# Mutating a minibinder against ribosomal protein L17

The target is ribosomal protein L17 from Chlorophyta.

Target sequence: MLRTMVTQLLEHERIQTTLPKAKELRKVADRVVTYAKKGNKTGAVLAGAVVRTERELHKLMTVMAERYKQRQGGYTRVVQLGRRQHDAAPMAYIEYVDRPGELRPAQPPQESHMQRAAQAALRQRQRQLLQEYKQQQASRPAASSSSGQ

Starting binder sequence: GPPPEFFVFIEEAIRDEDYILLRLAVLSENAPPGNYPMTIFHDGMIFDRRFDDDGEATVDDIAVPSDDPLRIEFADADGRPLNSRVVDISNV

Co-folded model of the target and the binder:
Amino acid sequence: MLRTMVTQLLEHERIQTTLPKAKELRKVADRVVTYAKKGNKTGAVLAGAVVRTERELHKLMTVMAERYKQRQGGYTRVVQLGRRQHDAAPMAYIEYVDRPGELRPAQPPQESHMQRAAQAALRQRQRQLLQEYKQQQASRPAASSSSGQ
Amino acid sequence: GPPPEFFVFIEEAIRDEDYILLRLAVLSENAPPGNYPMTIFHDGMIFDRRFDDDGEATVDDIAVPSDDPLRIEFADADGRPLNSRVVDISNV
């Protein structure tokens, strides 16, 4: 199961699965990138024990190893998608970070706060808009708010 | 007194080719400070969340696979239904 999923992840660079499987897969996927980055026979043997296909193994040993040359760990990300309504299964994407054309920064947890000041300002503006909307409703019905409520 | 009411703003949105990652701001009126449940429905997916509210709260890490609207149901601390909201995310 995990070997097939790691191989699919290398091929597509993003796959959807259940949350528990995504968390298990993340550990294995990060480890095989570490093997590939060694750049020696030991690394190739260890990576080849996991990756099922020669094409994806080649991609791992070349493209992925070069992409993450300057990164130390954290090569993949789990994105929670909620649970499916019909069976309540928790779902997630697992994906490689720093993909070409990606808009989401692959920042470490400490960088998740880089927009904290911007968030506070936006929250203050939202409170102001809500108060203006409420005051307009008390005096007369008026233009819609930015929230569309 | 008037019943608790919650309002939702999109605080942050990051578009990716397969999903939109959202952070929501929840602002409240007439709600005692406390821990409140909310349920988000989107395209056959359900996001169960709780937030600590003292007039405002943030709800992180909502990844949705399309720009269909969010349907959000709020409840009091005991799970009794309160208000609901529909949030348009097509223009974020």
């Amino acid at each position: 199961m995990l070997r097939t999923m790691v191989t699919q992840l290398l091929e597509h660079e993003r796959i959807q699965t259940t949350l528990p499987k995504a968390k298990e897969l993340r550990k294995v996927a990060d480890r095989v990138v570490t093997y590939a980055k060694k750049g020696n026979k030991t690394g190739a043997v260890l990576a080849g024990a996991v990756v099922r296909t020669e094409r994806e193994l080649h991609k791992l040993m070349t493209v992925m190893a070069e992409r993450y040359k300057q990164r130390q760990g954290g090569y993949t990300r789990v994105v929670q998608l909620g649970r499916r309504q019909h069976d309540a299964a928790p779902m997630a994407y697992i994906e490689y970070v720093d993909r070409p054309g990606e808009l989401r920064p692959a920042q470490p947890p400490q960088e998740s706060h880089m927009q904290r000041a911007a968030q506070a300002a936006l929250r203050q503006r939202q409170r102001q808009l809500l108060q203006e909307y409420k005051q307009q409703q008390a005096s007369r019905p008026a233009a819609s708010s930015s929230s569309g409520q | 007194g008037p019943p608790p009411e919650f309002f939702v703003f999109i605080e942050e949105a990051i578009r990716d080719e397969d999903y939109i990652l959202l952070r929501l701001a929840v602002l409240s009126e007439n709600a005692p400070p406390g821990n409140y449940p909310m349920t988000i429905f989107h395209d056959g997916m359900i996001f169960d969340r709780r937030f600590d509210d003292d007039g405002e709260a943030t709800v992180d890490d909502i990844a949705v696979p399309s720009d269909d609207p969010l349907r959000i149901e709020f409840a009091d601390a005991d799970g009794r239904p309160l208000n609901s909201r529909v949030v348009d995310i097509s223009n974020v």

Every structure and every effect on binding described here comes from computation rather than laboratory measurement.

## L27A

What happens when Leu27, in the binder's second strand, is trimmed to alanine?

L27A brings a large predicted loss. The leucine lies against Gln126, Arg127 and Leu130 on a target helix, and with alanine the model cannot place the binder reliably. A methyl group is probably too small to fill that space. The starting design remains the parent sequence.

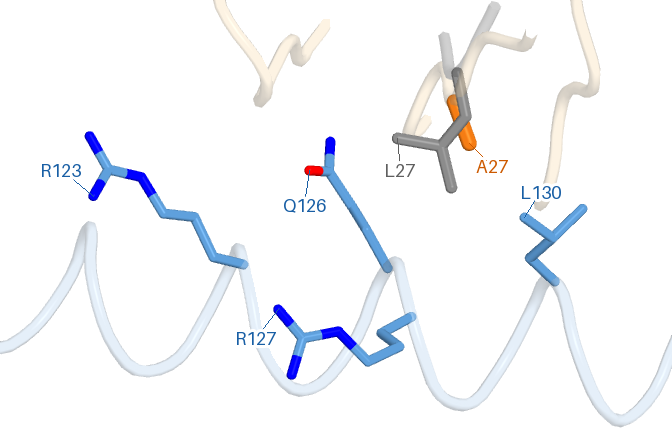
L27A is shown with the old side chain in gray, the new one in orange, and target Arg123, Gln126, Arg127 and Leu130 in blue. These views use one predicted model apiece and draw its polar contacts as dashes; only those that persist from model to model count as bonds in the text.

## F9W

How does tryptophan compare with Phe9 in the binder's first strand?

F9W ranks worse and is dropped. Phenylalanine touches target Gln126 and Leu130, whereas tryptophan hydrogen-bonds to Gln126 but leaves Leu130. Binder Asp18 and Glu11 also stop packing against target Tyr93 and Leu122, respectively, so the larger ring may disturb the wider fit.

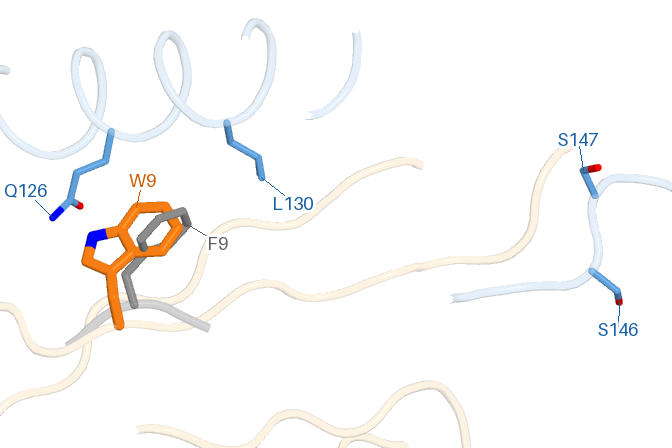
F9W is drawn with target residues including Gln126 and Leu130.

## D16L

What follows from replacing the binder's loop residue Asp16 with leucine?

D16L is predicted to be highly deleterious, and the parent sequence stands. The aspartate forms salt bridges with target Arg14 and Arg99, while the mutant yields no dependable arrangement of the complex. Leucine cannot pair with arginine's charge, which suggests that this basic patch needs an acidic partner.

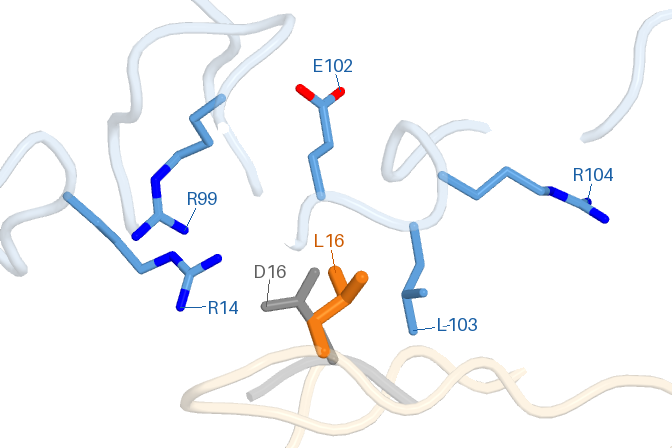
D16L appears with target Arg14, Arg99, Glu102, Leu103 and Arg104.

## F47Q

How does the design fare with glutamine in place of Phe47, in the binder's fourth strand?

F47Q gives a predicted gain and enters the parent sequence. Both side chains rest against Leu81 and Gly82 on a target strand, so the contacts at this step do not explain the difference. One possibility is that a flexible amide suits the polar backbone there better than an aromatic ring does.

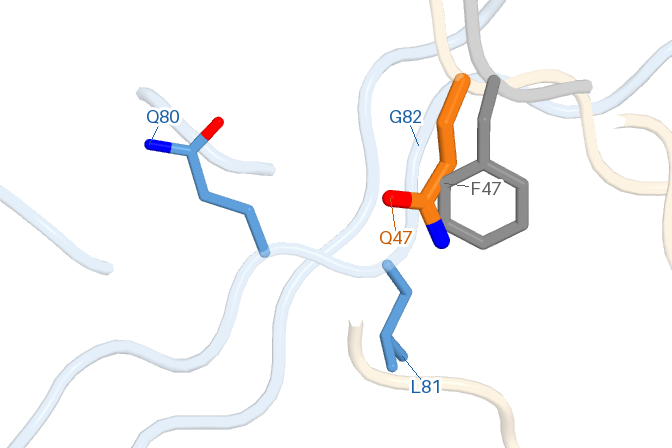
F47Q is shown beside target Gln80, Leu81 and Gly82.

## G44S

Does it matter if Gly44, in a binder loop, becomes serine?

G44S is predicted to be neutral here and is not kept. Either residue makes a backbone-to-backbone hydrogen bond with target Gln85. That bond needs no side chain, and the added hydroxymethyl group finds no new partner on the target.

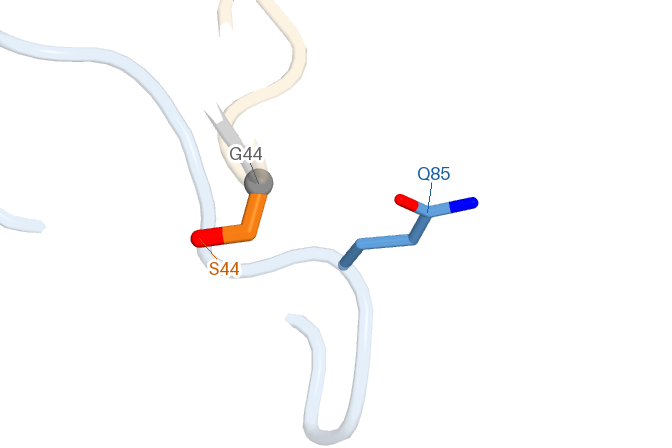
G44S is shown next to target Gln85.

## V86T

What does threonine do in place of Val86, in the binder's eighth strand?

V86T ranks about the same, leaving the parent sequence unchanged. Valine only grazes target Gly148, and the similarly shaped but more polar threonine has no lasting contact with the target. So marginal a contact seems to count for little.

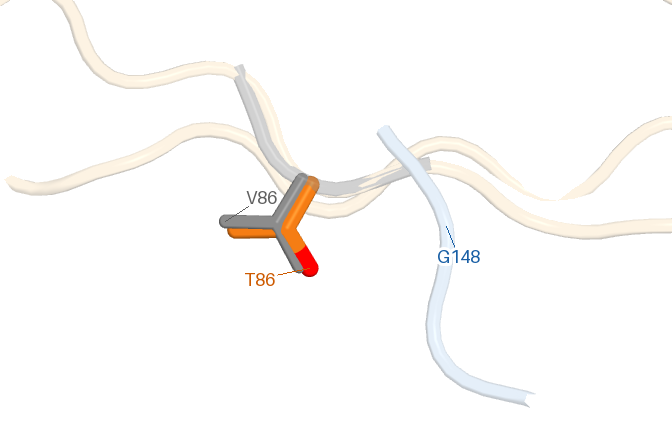
V86T is drawn with target Gly148.

## M45T

What is the effect of exchanging Met45, in the binder's fourth strand, for threonine?

With M45T the design is less likely to bind, by the model, so methionine stays. Its long, flexible side chain spreads over target Leu81, Gly82, Arg83, Arg84 and Met91, while threonine merely brushes Leu81, Arg83 and Arg84. The backbone bond from binder Gly44 to target Gln85 also disappears. New links from binder Asp43 to target Arg84 and from binder Asp61 to target Arg104 apparently fail to compensate.

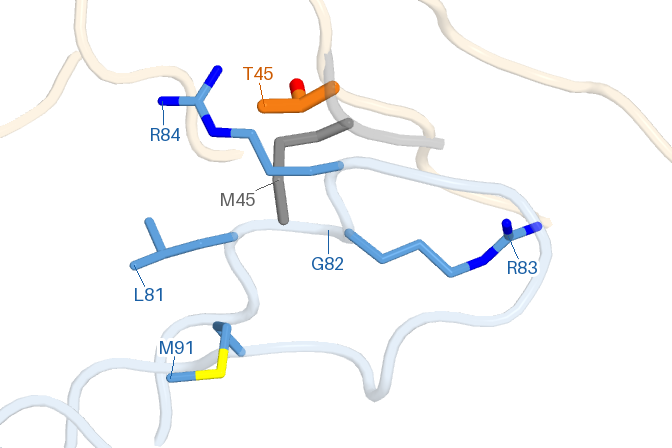
M45T appears with target Leu81, Gly82, Arg83, Arg84 and Met91.

## E29K

What comes of reversing the charge of Glu29, in the binder's second strand?

E29K ranks far worse and is discarded. Glutamate forms a salt bridge with target Lys134, whereas the new lysine lies against target Gln137 and the binder shifts position. Binder Phe9 loses its packing with target Gln126, and binder Glu11 its salt bridge to target Arg123. Turning attraction to Lys134 into repulsion plausibly drives the move.

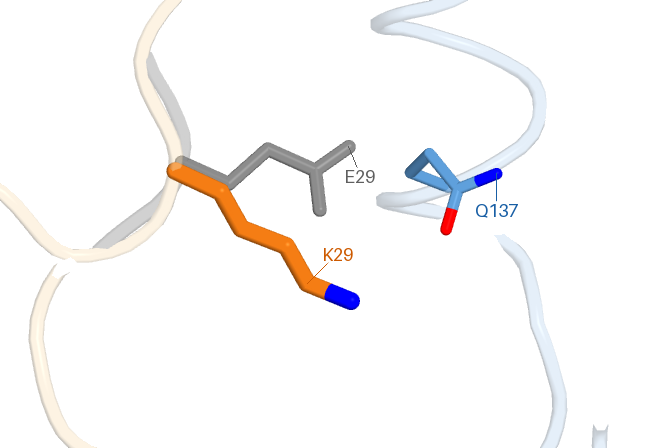
E29K is shown with target Gln137, with the old binder superimposed on the new pose.

## E11D

How does shortening Glu11 to aspartate, in the binder's first strand, affect the design?

E11D is predicted to be beneficial and joins F47Q in the parent sequence. Aspartate preserves the salt bridge to target Arg123 and the contact with Leu122, and adds hydrogen bonds to target Gln119 and Gln126. The shorter side chain appears to position its carboxylate better, outweighing a lost hydrogen bond between the backbone of binder Gly55 and target Arg127.

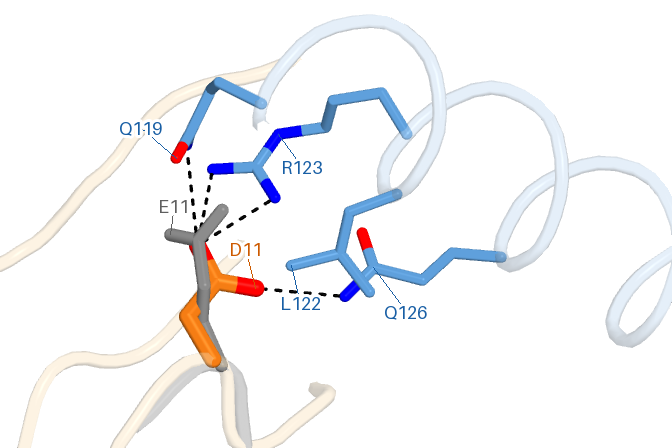
E11D is drawn among target Gln119, Leu122, Arg123 and Gln126.

## E29L

What if the binder's Glu29 becomes a nonpolar leucine?

The result of E29L is a large predicted loss, and the mutation is set aside. Leucine nestles against target Leu130, Tyr133 and Lys134 but cannot make glutamate's salt bridge to Lys134. Hydrophobic contact seems a poor substitute for that charge pair.

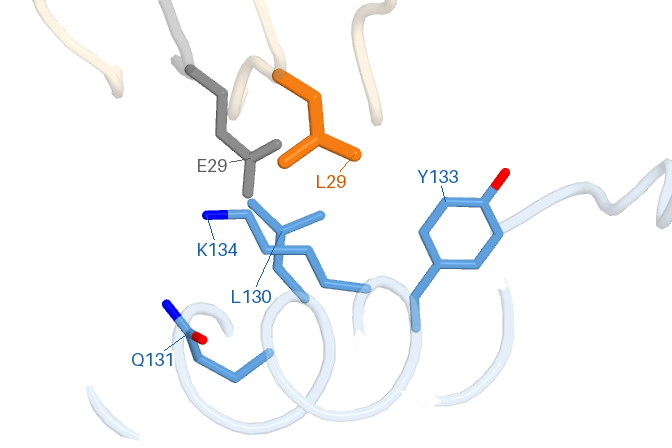
E29L appears beside target Leu130, Gln131, Tyr133 and Lys134.

## E29W

And how does tryptophan do at the same binder position?

E29W is predicted to be harmful, so Glu29 is retained. The ring covers target Leu130, Gln131 and Lys134, again without the salt bridge. Elsewhere, binder Glu17 pairs with target Arg99, and binder Phe9 loses touch with target Leu129. Lysine, leucine and tryptophan all fall short of glutamate, which points to the missing negative charge as a shared cause.

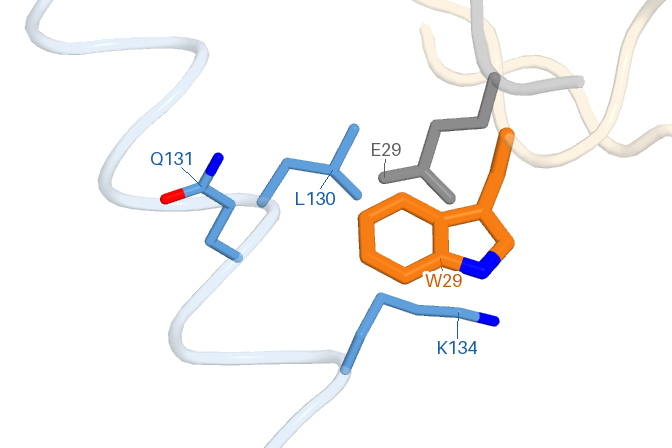
E29W is shown with target Leu130, Gln131 and Lys134.

## P65E+V86I

What happens when the binder's loop residue Pro65 becomes glutamate and its strand residue Val86 becomes isoleucine?

P65E+V86I makes the design more likely to bind, by the model, and both mutations pass into the parent sequence. Proline has no persistent target contact, but Glu65 reaches target Leu81 and Tyr93 and hydrogen-bonds to the tyrosine. Binder Asp61 also gains a salt bridge to target Arg104. Position 86 stays off the interface with either residue. The visible changes thus lie around position 65, although this step cannot divide the credit between the mutations.

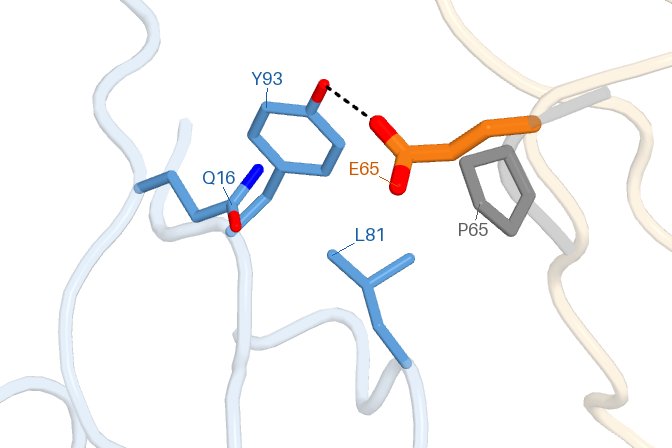
P65E is drawn with target Gln16, Leu81 and Tyr93.

## G44S+V92A

How does the binder respond to serine at Gly44 together with alanine at its terminal Val92?

G44S+V92A ranks far worse and is not adopted. In the parent sequence, Gly44 bonds to the backbone of target Gln85 and Val92 makes no stable target contact. With both changed, the binder's placement becomes uncertain. G44S alone is predicted to be harmless in an earlier parent sequence, so the cause could be V92A, the combination or the changed background.

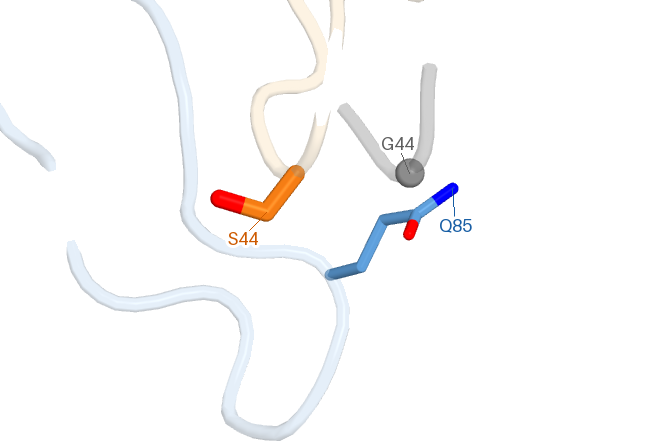
G44S, from G44S+V92A, is shown beside target Gln85.

## F41R

What does arginine do in place of Phe41, in the binder's third strand?

F41R is predicted to be very harmful, and phenylalanine stays. Phe41 does not consistently touch the target, yet the mutant gives no trustworthy model of the complex. Direct contacts cannot account for this. The ring may support the binder's own fold in a way that a charged side chain cannot.

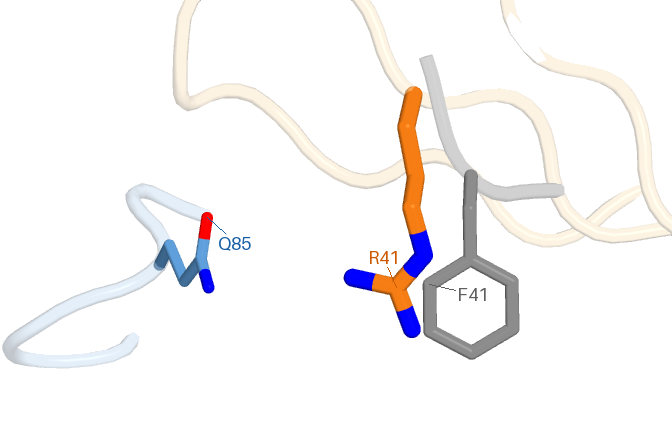
F41R appears with target Gln85.

## G44S+I62V

What results from pairing serine at binder Gly44 with valine at Ile62, in the sixth strand?

G44S+I62V produces a large predicted loss, so the parent sequence is unchanged. Gly44 has its backbone bond to target Gln85, Ile62 has no regular target partner, and the double mutant cannot be positioned with confidence. A smaller residue at 62 might loosen the fold, or serine might be less tolerated in this background. Neither explanation is tested separately.

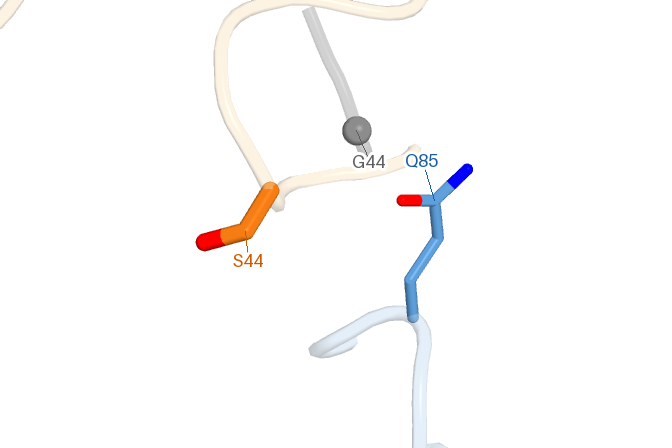
G44S, from G44S+I62V, is drawn near target Gln85.

## D11L+D61E

How does the design fare when the binder's strand residue Asp11 becomes leucine and its loop residue Asp61 becomes glutamate?

D11L+D61E is predicted to be deleterious and is left out. Leucine gives up the hydrogen bonds to target Gln119 and Gln126 and the salt bridge to Arg123, and only skims Leu122, Gln126 and Leu129. Glu61 maintains the salt bridge to target Arg104, though binder Tyr19 loses its hydrogen bond to that residue. Binder Asp52 picks up target Arg123, while binder Glu5 parts from target Lys134. The polar contacts lost at position 11 are a plausible cause, but D61E may contribute.

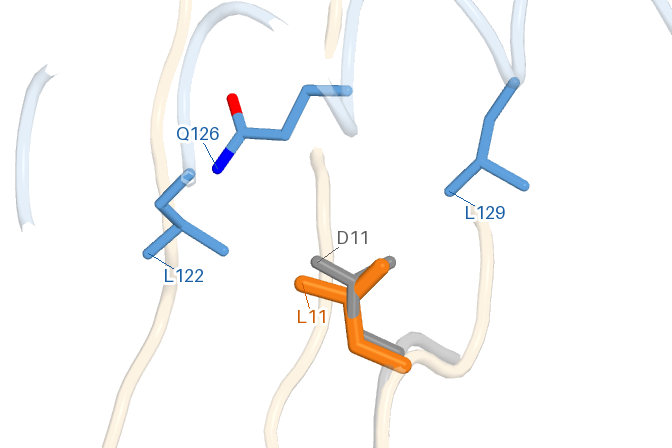
D11L is shown with target Leu122, Gln126 and Leu129, with the old binder overlaid on the new pose.

## The final design and what the target wants

The best design carries E11D+F47Q+P65E+V86I. It ranks far better than the starting binder, and its interface is predicted with confidence.

Final binder sequence: GPPPEFFVFIDEAIRDEDYILLRLAVLSENAPPGNYPMTIFHDGMIQDRRFDDDGEATVDDIAVESDDPLRIEFADADGRPLNSRIVDISNV

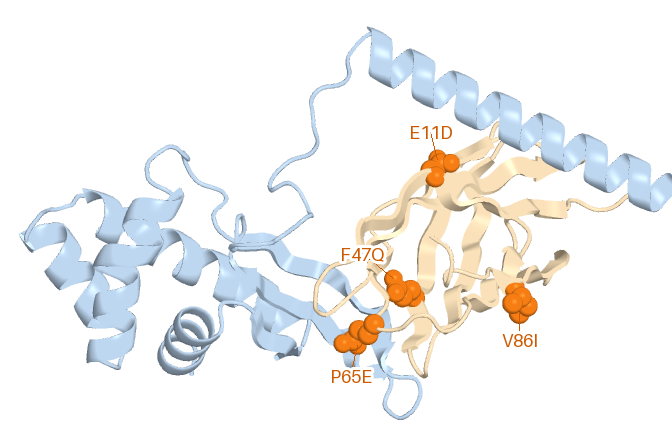
The whole final complex is shown with the target in pale blue, the binder in pale orange, and side chains that differ from the start as orange spheres.

Along the target helix, the predictions favor nonpolar packing flanked by acidic residues. Binder Phe7, Phe9 and Leu27 cover the stretch from target Gln126 to Lys134. At one end, a short aspartate at binder position 11 engages target Gln119, Arg123 and Gln126. At the other, glutamate at binder position 29 pairs with target Lys134.

Around the target's strands and neighboring loop, they favor acids facing arginines: binder Asp16 and Asp18 at target Arg14, Asp48 at target Arg83, and Asp61 at target Arg104. Binder Tyr19 adds aromatic packing and hydrogen bonds, while the backbones of binder Gly44 and Ile46 bond to target Gln85 and Arg83. Binder position 45 does better with a long methionine than with threonine, and position 47 prefers glutamine, which hydrogen-bonds to the backbone of target Leu81 in the final model. Binder Glu65 reaches target Tyr93, though its predicted benefit is seen only alongside V86I.

The predictions argue against removing the negative charge at binder positions 16 and 29, and probably 11. They also disfavor shrinking Leu27 or Met45, enlarging Phe9 to tryptophan, placing arginine at 41, and combining G44S with V92A or I62V. Extra nonpolar contact does not make up for the lost salt bridge at position 29, and a residue outside the interface is not necessarily free to change.